Designing a minibinder against CheX

The starting design is an 86-residue minibinder that rests its second and third helices against the chemotaxis protein CheX from Acidobacteriota. All structures and outcomes here are inferred from computer predictions, not measured.

Target sequence: MTPKHEEIHDLSLPQVRQACRAALLEVLETMFFELPAADLEVVDAPEVSSCLIRAGFHGSANGAMQLAISCRICCRLAASFLGKETDEVSLPEKCSTARELANMLCGASLSRLKPHGRMTIETPQSIEAPAADSGPWLRYPLEGGFIDVALRYGEGL

Starting binder: SEEFDEDLLRRIKPFFKEKMRKDSGMSDDEIEMIFKIFAKRFQRFIKKAEKRYGREFTDEEIYEIAKEHIPKFGKYAKRYLKALQQ

On binder helix 2, Phe38, Phe42 and Phe45 gather around the target's loop residue Phe33. On helix 3, Tyr76 and Tyr80 cover the target's Met31, while Lys75 and Arg79 pair with its Glu26 and Glu100. Each mutant is made from the incumbent, the best design so far, and compared with it.

1. Q: The binder's Ala49, on helix 2, only grazes target Leu35. Is A49L predicted to weaken binding?
A: No, it is predicted to strengthen it, and this mutant becomes the incumbent. Leu49 packs against Leu35, as does the binder's Arg52. The longer hydrophobic side chain probably fills space that alanine leaves open.

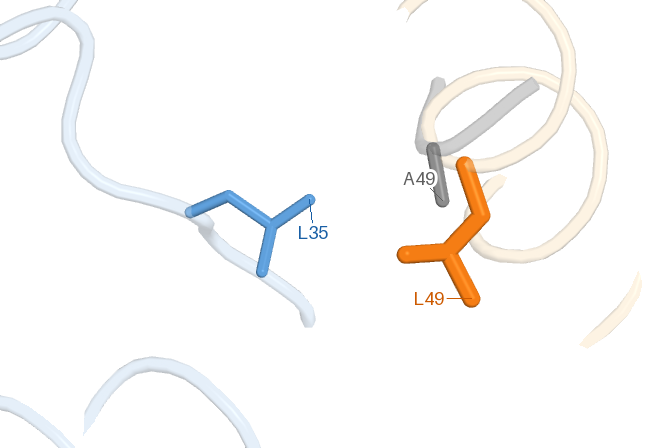
A49L beside target Leu35, with the old side chain in gray, the new one in orange and the target in blue. Each close-up shows one of several predicted models, with close polar atoms joined by dashes; only those that persist from model to model count as bonds in the text.

2. Q: Ala83, on binder helix 3, lies against target Phe81. If the binder carried A83F, would its modelled binding get stronger?
A: No, it would stay about the same, so the incumbent remains. The ring reaches target Phe81, Leu82, Ser96, Thr97 and Glu100, but the binder's Leu84 loses Leu82, which may offset the added coverage.

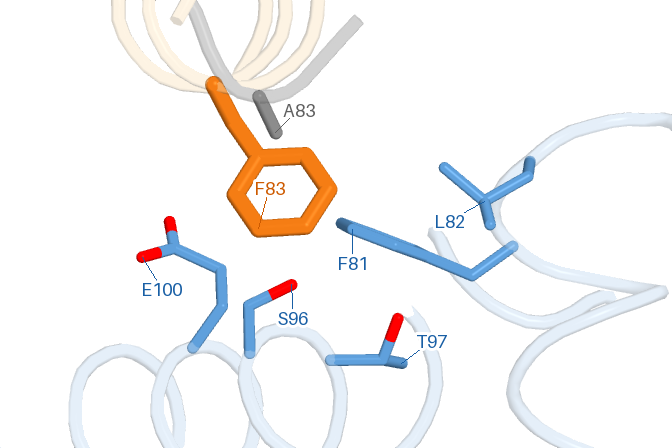
A83F with target Phe81, Leu82, Ser96, Thr97 and Glu100.

3. Q: The binder's Arg41, on helix 2, hydrogen-bonds to target Ser80 and the Met31 backbone, and touches Phe33, Phe81 and Gly83. Is the computed effect of R41M on affinity enhancing, neutral or detrimental?
A: Enhancing, and R41M is carried forward. Met41 lies against Phe33, Ser80 and Gly83 without those hydrogen bonds, and the binder's Lys40 gains one to the Gly83 backbone. A flexible, uncharged side chain may be easier to bury here than arginine.

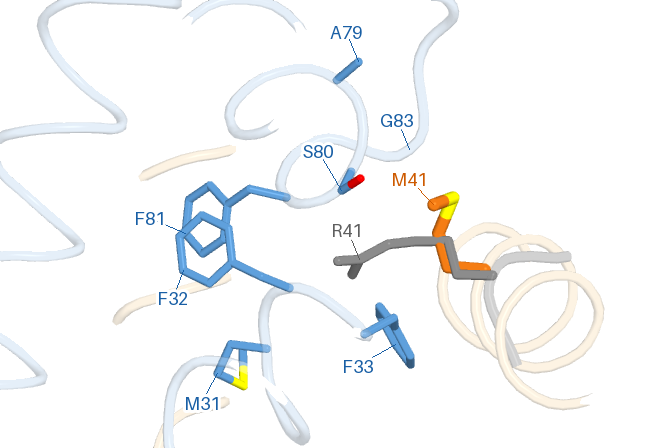
R41M with target Met31, Phe33, Ser80, Phe81 and Gly83.

4. Q: Phe45, on binder helix 2, sits against target Glu29, Phe33 and Leu35. Any predicted binding penalty from F45L?
A: Yes, a penalty, so Phe45 stays. Leucine keeps the same partners, but the binder's Phe42 loses Phe33 and its Tyr76 loses Val27. The smaller side chain may support the surrounding packing less well in this design.

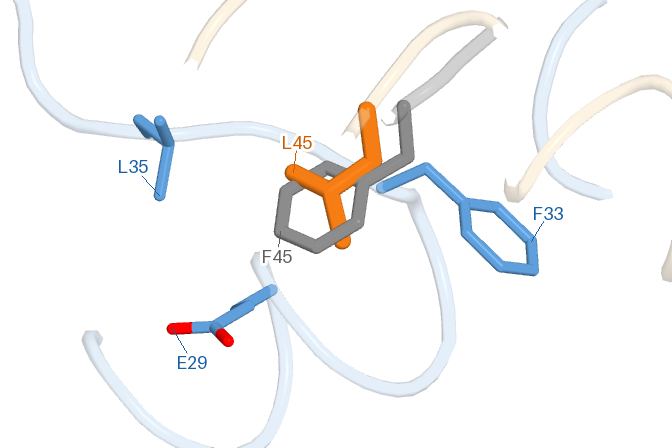
F45L with target Glu29, Phe33 and Leu35.

5. Q: The binder's Ile37, on helix 2, just brushes target Leu82 and Gly83. Does I37F weaken modelled binding?
A: Yes, by a large margin, and it is dropped. Phe37 presses on Gly83, while the binder's Arg79 stops packing against Asn103. The ring may crowd the target's loop, though the contacts hardly explain so large a loss.

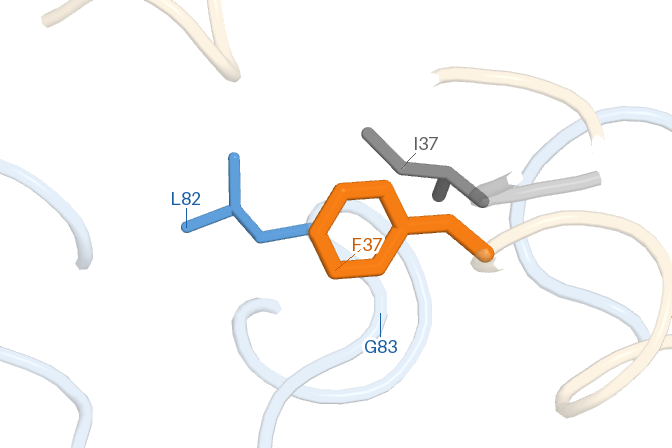
I37F with target Leu82 and Gly83.

6. Q: Arg44, on binder helix 2, forms a salt bridge with target Glu85. With R44K, would predicted binding get stronger?
A: No, it would stay about the same, and Arg44 is kept. Lysine makes the same bridge, suggesting that either long, positive side chain serves.

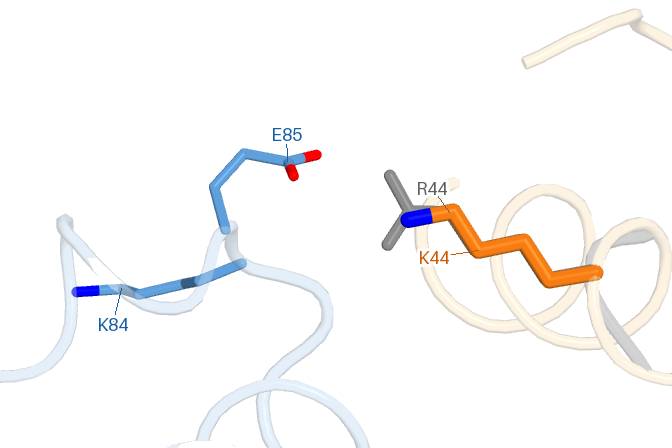
R44K with target Lys84 and Glu85.

7. Q: R44N puts a short, neutral amide in place of that arginine opposite Glu85. How is its computed effect on affinity classified?
A: Strongly detrimental, so the incumbent stands. Asn44 has no lasting target contact, and the binder's Lys40 also loses Glu85 and the Gly83 backbone. Binder residues Ile37 and Met41 now touch Phe81. The charge pair at position 44 seems to hold this stretch of helix in position.

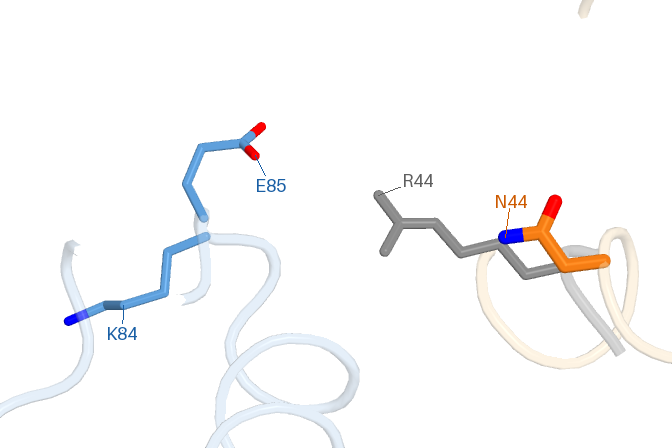
R44N with target Lys84 and Glu85.

8. Q: The binder's Lys48 (helix 2) bonds to target Glu34 and the Phe33 backbone. Its His69 (helix 3) touches Thr30 and Phe33 and hydrogen-bonds to the Thr30 backbone. Is a binding penalty expected from K48R+H69N?
A: Yes, and neither mutation is kept. Arg48 preserves the lysine's interactions, whereas Asn69 only skims Glu29 and Thr30. That points toward the loss of histidine, but neither change is tested alone.

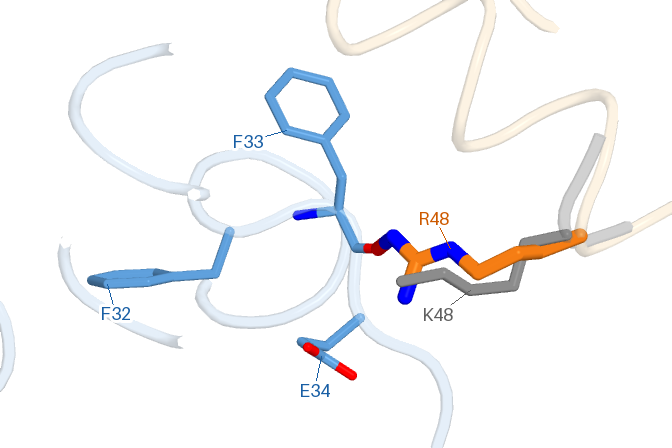
K48R with target Phe32, Phe33 and Glu34.

9. Q: The binder's Leu49 rests on target Leu35. Does L49Q weaken predicted binding?
A: Yes, it does, and leucine stays. Gln49 still reaches Leu35, but a polar amide is probably a poorer partner for it. Together with the alanine result, this suggests that both reach and hydrophobicity matter.

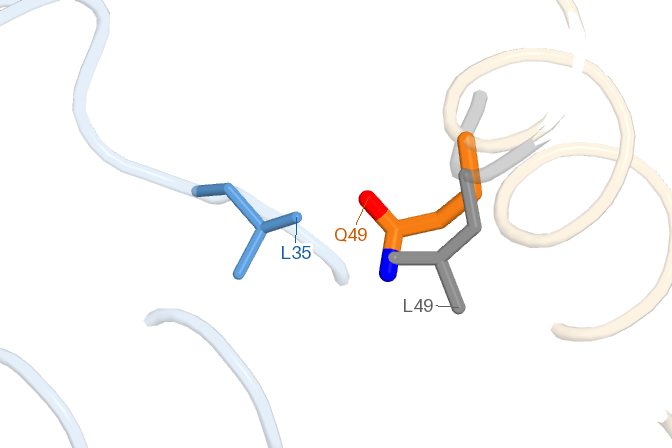
L49Q with target Leu35.

10. Q: The binder's Lys48 engages target Glu34 and the Phe33 backbone, and its Leu84, on helix 3, touches Leu82. Would K48S+L84H make modelled binding stronger?
A: No, it would be much weaker, and the pair is discarded. Ser48 holds no steady contact, while His84 keeps Leu82 and adds a hydrogen bond to its backbone. Losing the lysine's interactions is a plausible cause, although L84H could contribute.

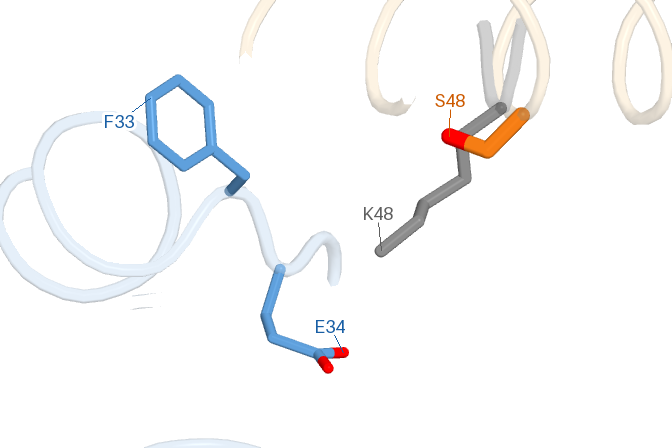
K48S with target Phe33 and Glu34.

11. Q: Tyr76, on binder helix 3, hydrogen-bonds to target Glu26 and covers Val27, Met31 and Met104. Is Y76K enhancing, neutral or detrimental for predicted affinity?
A: Detrimental, so Tyr76 remains. Lys76 retains only the methionines, and the binder's Lys75 loses its bridge to Glu26. A charge probably sits poorly on this hydrophobic patch.

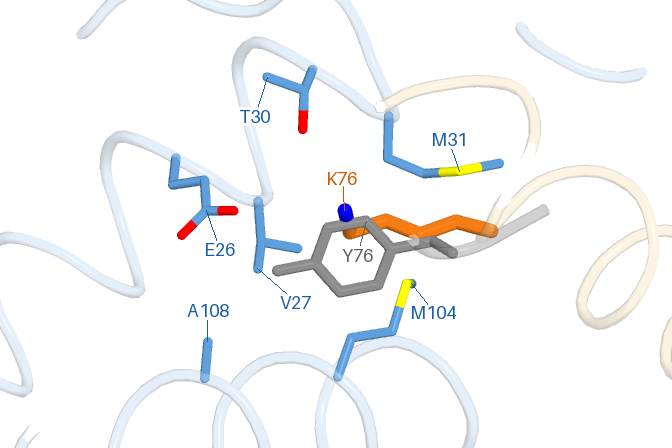
Y76K with target Glu26, Val27, Met31 and Met104.

12. Q: R44S replaces the binder arginine that pairs with target Glu85 with a small hydroxyl side chain. Any computed binding penalty?
A: Yes, a large one, and the incumbent is unchanged. As with asparagine, position 44 loses its target contact, and the binder's Lys40 lets go of Gly83 and Glu85. Since lysine is tolerated, the likely requirement is a positive charge with enough reach.

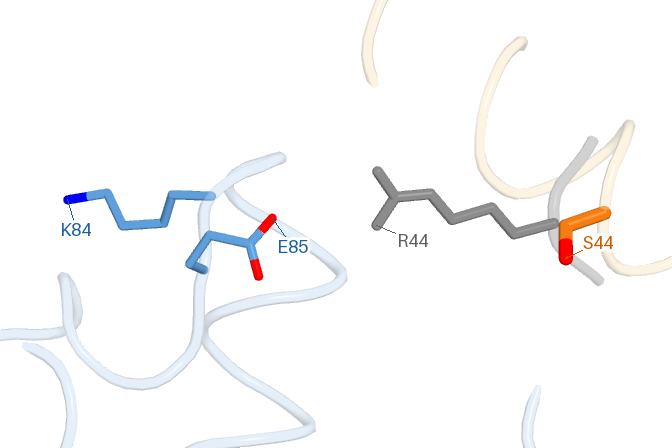
R44S with target Lys84 and Glu85.

13. Q: On binder helix 3, Phe73 touches target Met31, and Ala83 touches Phe81 and Glu100. Is F73Y+A83F expected to weaken binding?
A: No, the prediction is stronger binding, and both mutations enter the incumbent. Tyr73 spans Thr30, Met31 and Phe33, while Phe83 adds Leu82, Ser96 and Thr97. Broader coverage may explain the gain. A83F alone is neutral in mutant 2, but that design lacks Met41, so the credit cannot go to F73Y alone.

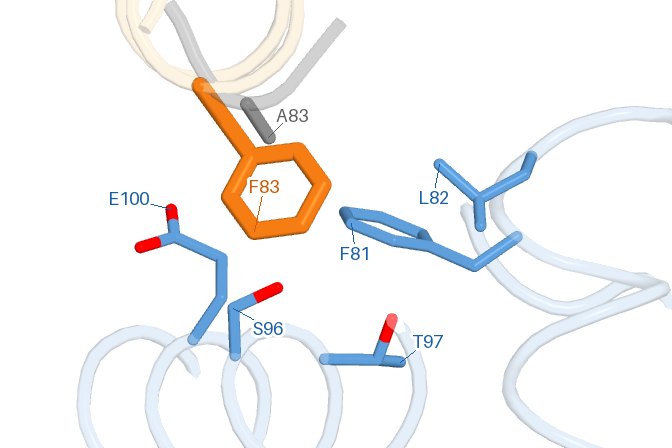
A83F with target Phe81, Leu82, Ser96, Thr97 and Glu100.

14. Q: The binder's Met41 lies against target Phe33, Ser80 and Gly83. If it carried M41Y, would computed binding get stronger?
A: No, it would weaken instead, so methionine stays. Tyr41 has the same partners, but the neighbouring Lys40 loses its hold on Gly83. The rigid ring may be too bulky for this spot.

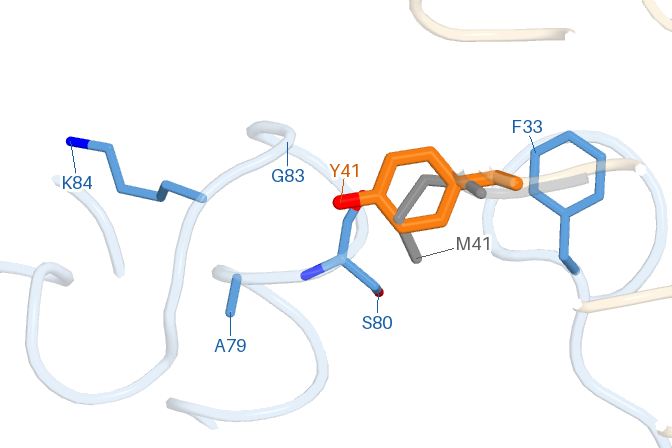
M41Y with target Phe33, Ser80 and Gly83.

15. Q: The binder's Ile37 is in marginal contact with target Phe81, Leu82 and Gly83. How is the modelled effect of I37V on affinity classified?
A: Neutral, and Ile37 is retained. Val37 settles against Leu82. This position appears to accept a compact branched side chain far more readily than a phenyl ring.

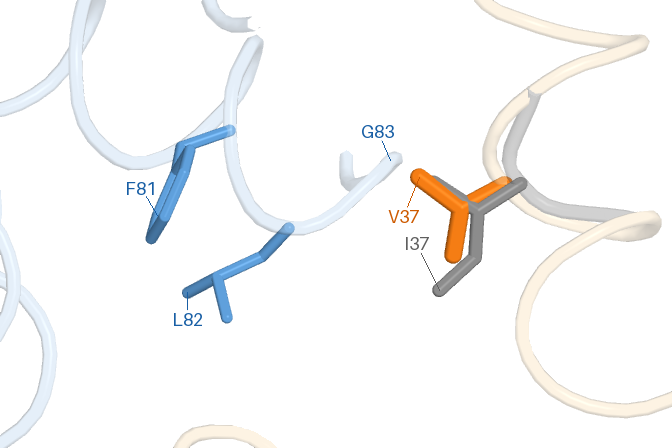
I37V with target Phe81, Leu82 and Gly83.

16. Q: Lys40, on binder helix 2, packs against target Gly83, hydrogen-bonds to its backbone and pairs with Glu85. Any predicted binding penalty from K40R?
A: None, and no bonus either, so Lys40 stays. Arg40 keeps only the backbone bond. The bridge from position 40 may be dispensable while Arg44 still holds Glu85.

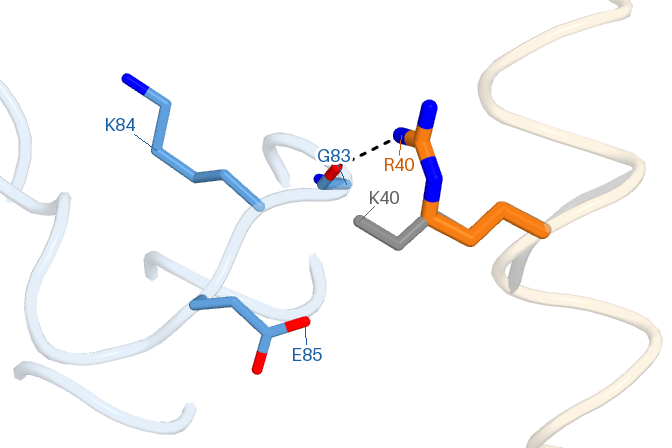
K40R with target Gly83, Lys84 and Glu85.

17. Q: The binder's Phe45 touches target Glu29, Phe33 and Leu35, and its Tyr76 engages Glu26, Val27, Met31 and Met104. Does F45L+Y76L weaken modelled binding?
A: No, it looks unaffected, and the incumbent stands. Leu45 keeps its partners, Leu76 retains only Met31, and the binder's Lys75 loses Glu26. The contacts do not explain why this is tolerated when F45L alone is costly in mutant 4, though the incumbent has since gained Tyr73 and Phe83.

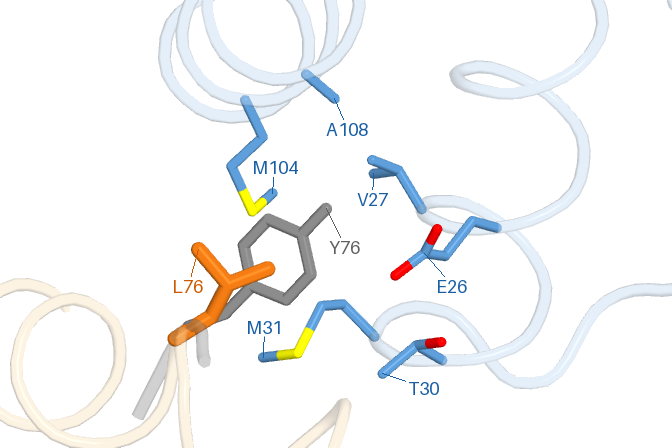
Y76L with target Glu26, Val27, Met31 and Met104.

18. Q: The binder's Met41 touches target Phe33, Ser80 and Gly83, and its Arg79, on helix 3, pairs with Glu100 and hydrogen-bonds to Asn103. Would M41N+R79E strengthen predicted binding?
A: No, it would stay about the same, and the pair is not adopted. Asn41 hydrogen-bonds to Ser80. Glu79 keeps the bond to Asn103 but puts a like charge beside Glu100. A gain may be cancelling a loss, or both changes may matter little.

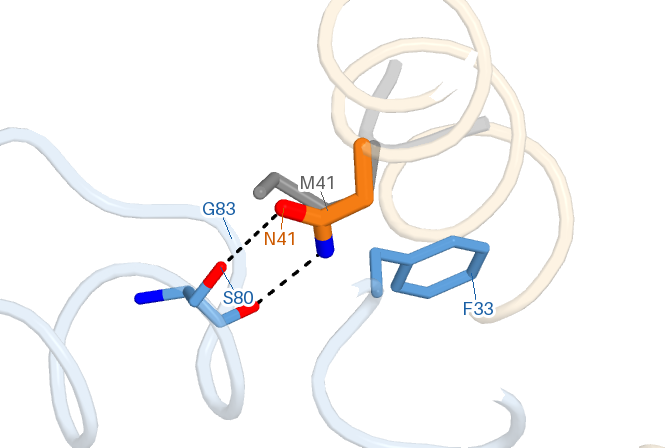
M41N with target Phe33, Ser80 and Gly83.

The best design overall carries R41M+A49L+F73Y+A83F. Its modelled interface is confident, and it is predicted to bind far better than the start.

Final binder: SEEFDEDLLRRIKPFFKEKMRKDSGMSDDEIEMIFKIFAKMFQRFIKKLEKRYGREFTDEEIYEIAKEHIPKYGKYAKRYLKFLQQ

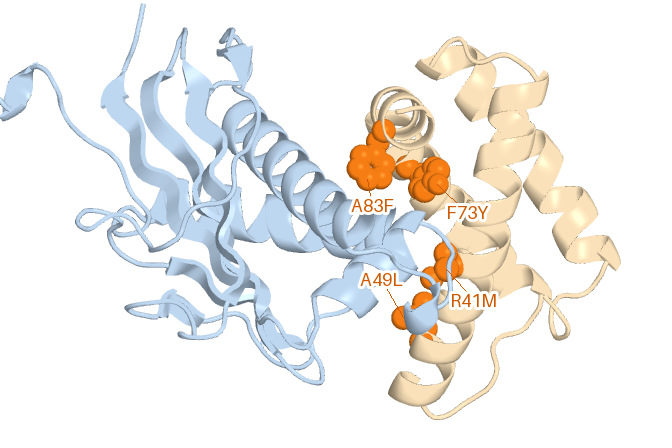
The final complex, with the target in pale blue, the binder in pale orange and the side chains that differ from the start as orange spheres.

Against CheX, the predictions favor a hydrophobic centre bordered by positive charges. Binder residues Phe38, Met41, Phe42 and Phe45 surround the target's Phe33, with Leu49 on its Leu35. Tyr73, Tyr76 and Tyr80 cover the target's Met31, and Phe83 lies over the Phe81 patch, with Tyr73 and Phe83 supported only as a pair. The clearest charge preference is arginine or lysine at binder position 44, facing Glu85. Paired mutations also argue, less firmly, for a positive residue at 48 facing Glu34 and for histidine at 69 against Thr30.

The predictions disfavor short neutral residues at 44, large rings at 37 or 41, glutamine at 49 and lysine at 76. Leucine at 45 is costly or tolerated depending on the rest of the design, and the salt bridges from positions 40, 75 and 79 can each be lost in some mutant without a predicted cost.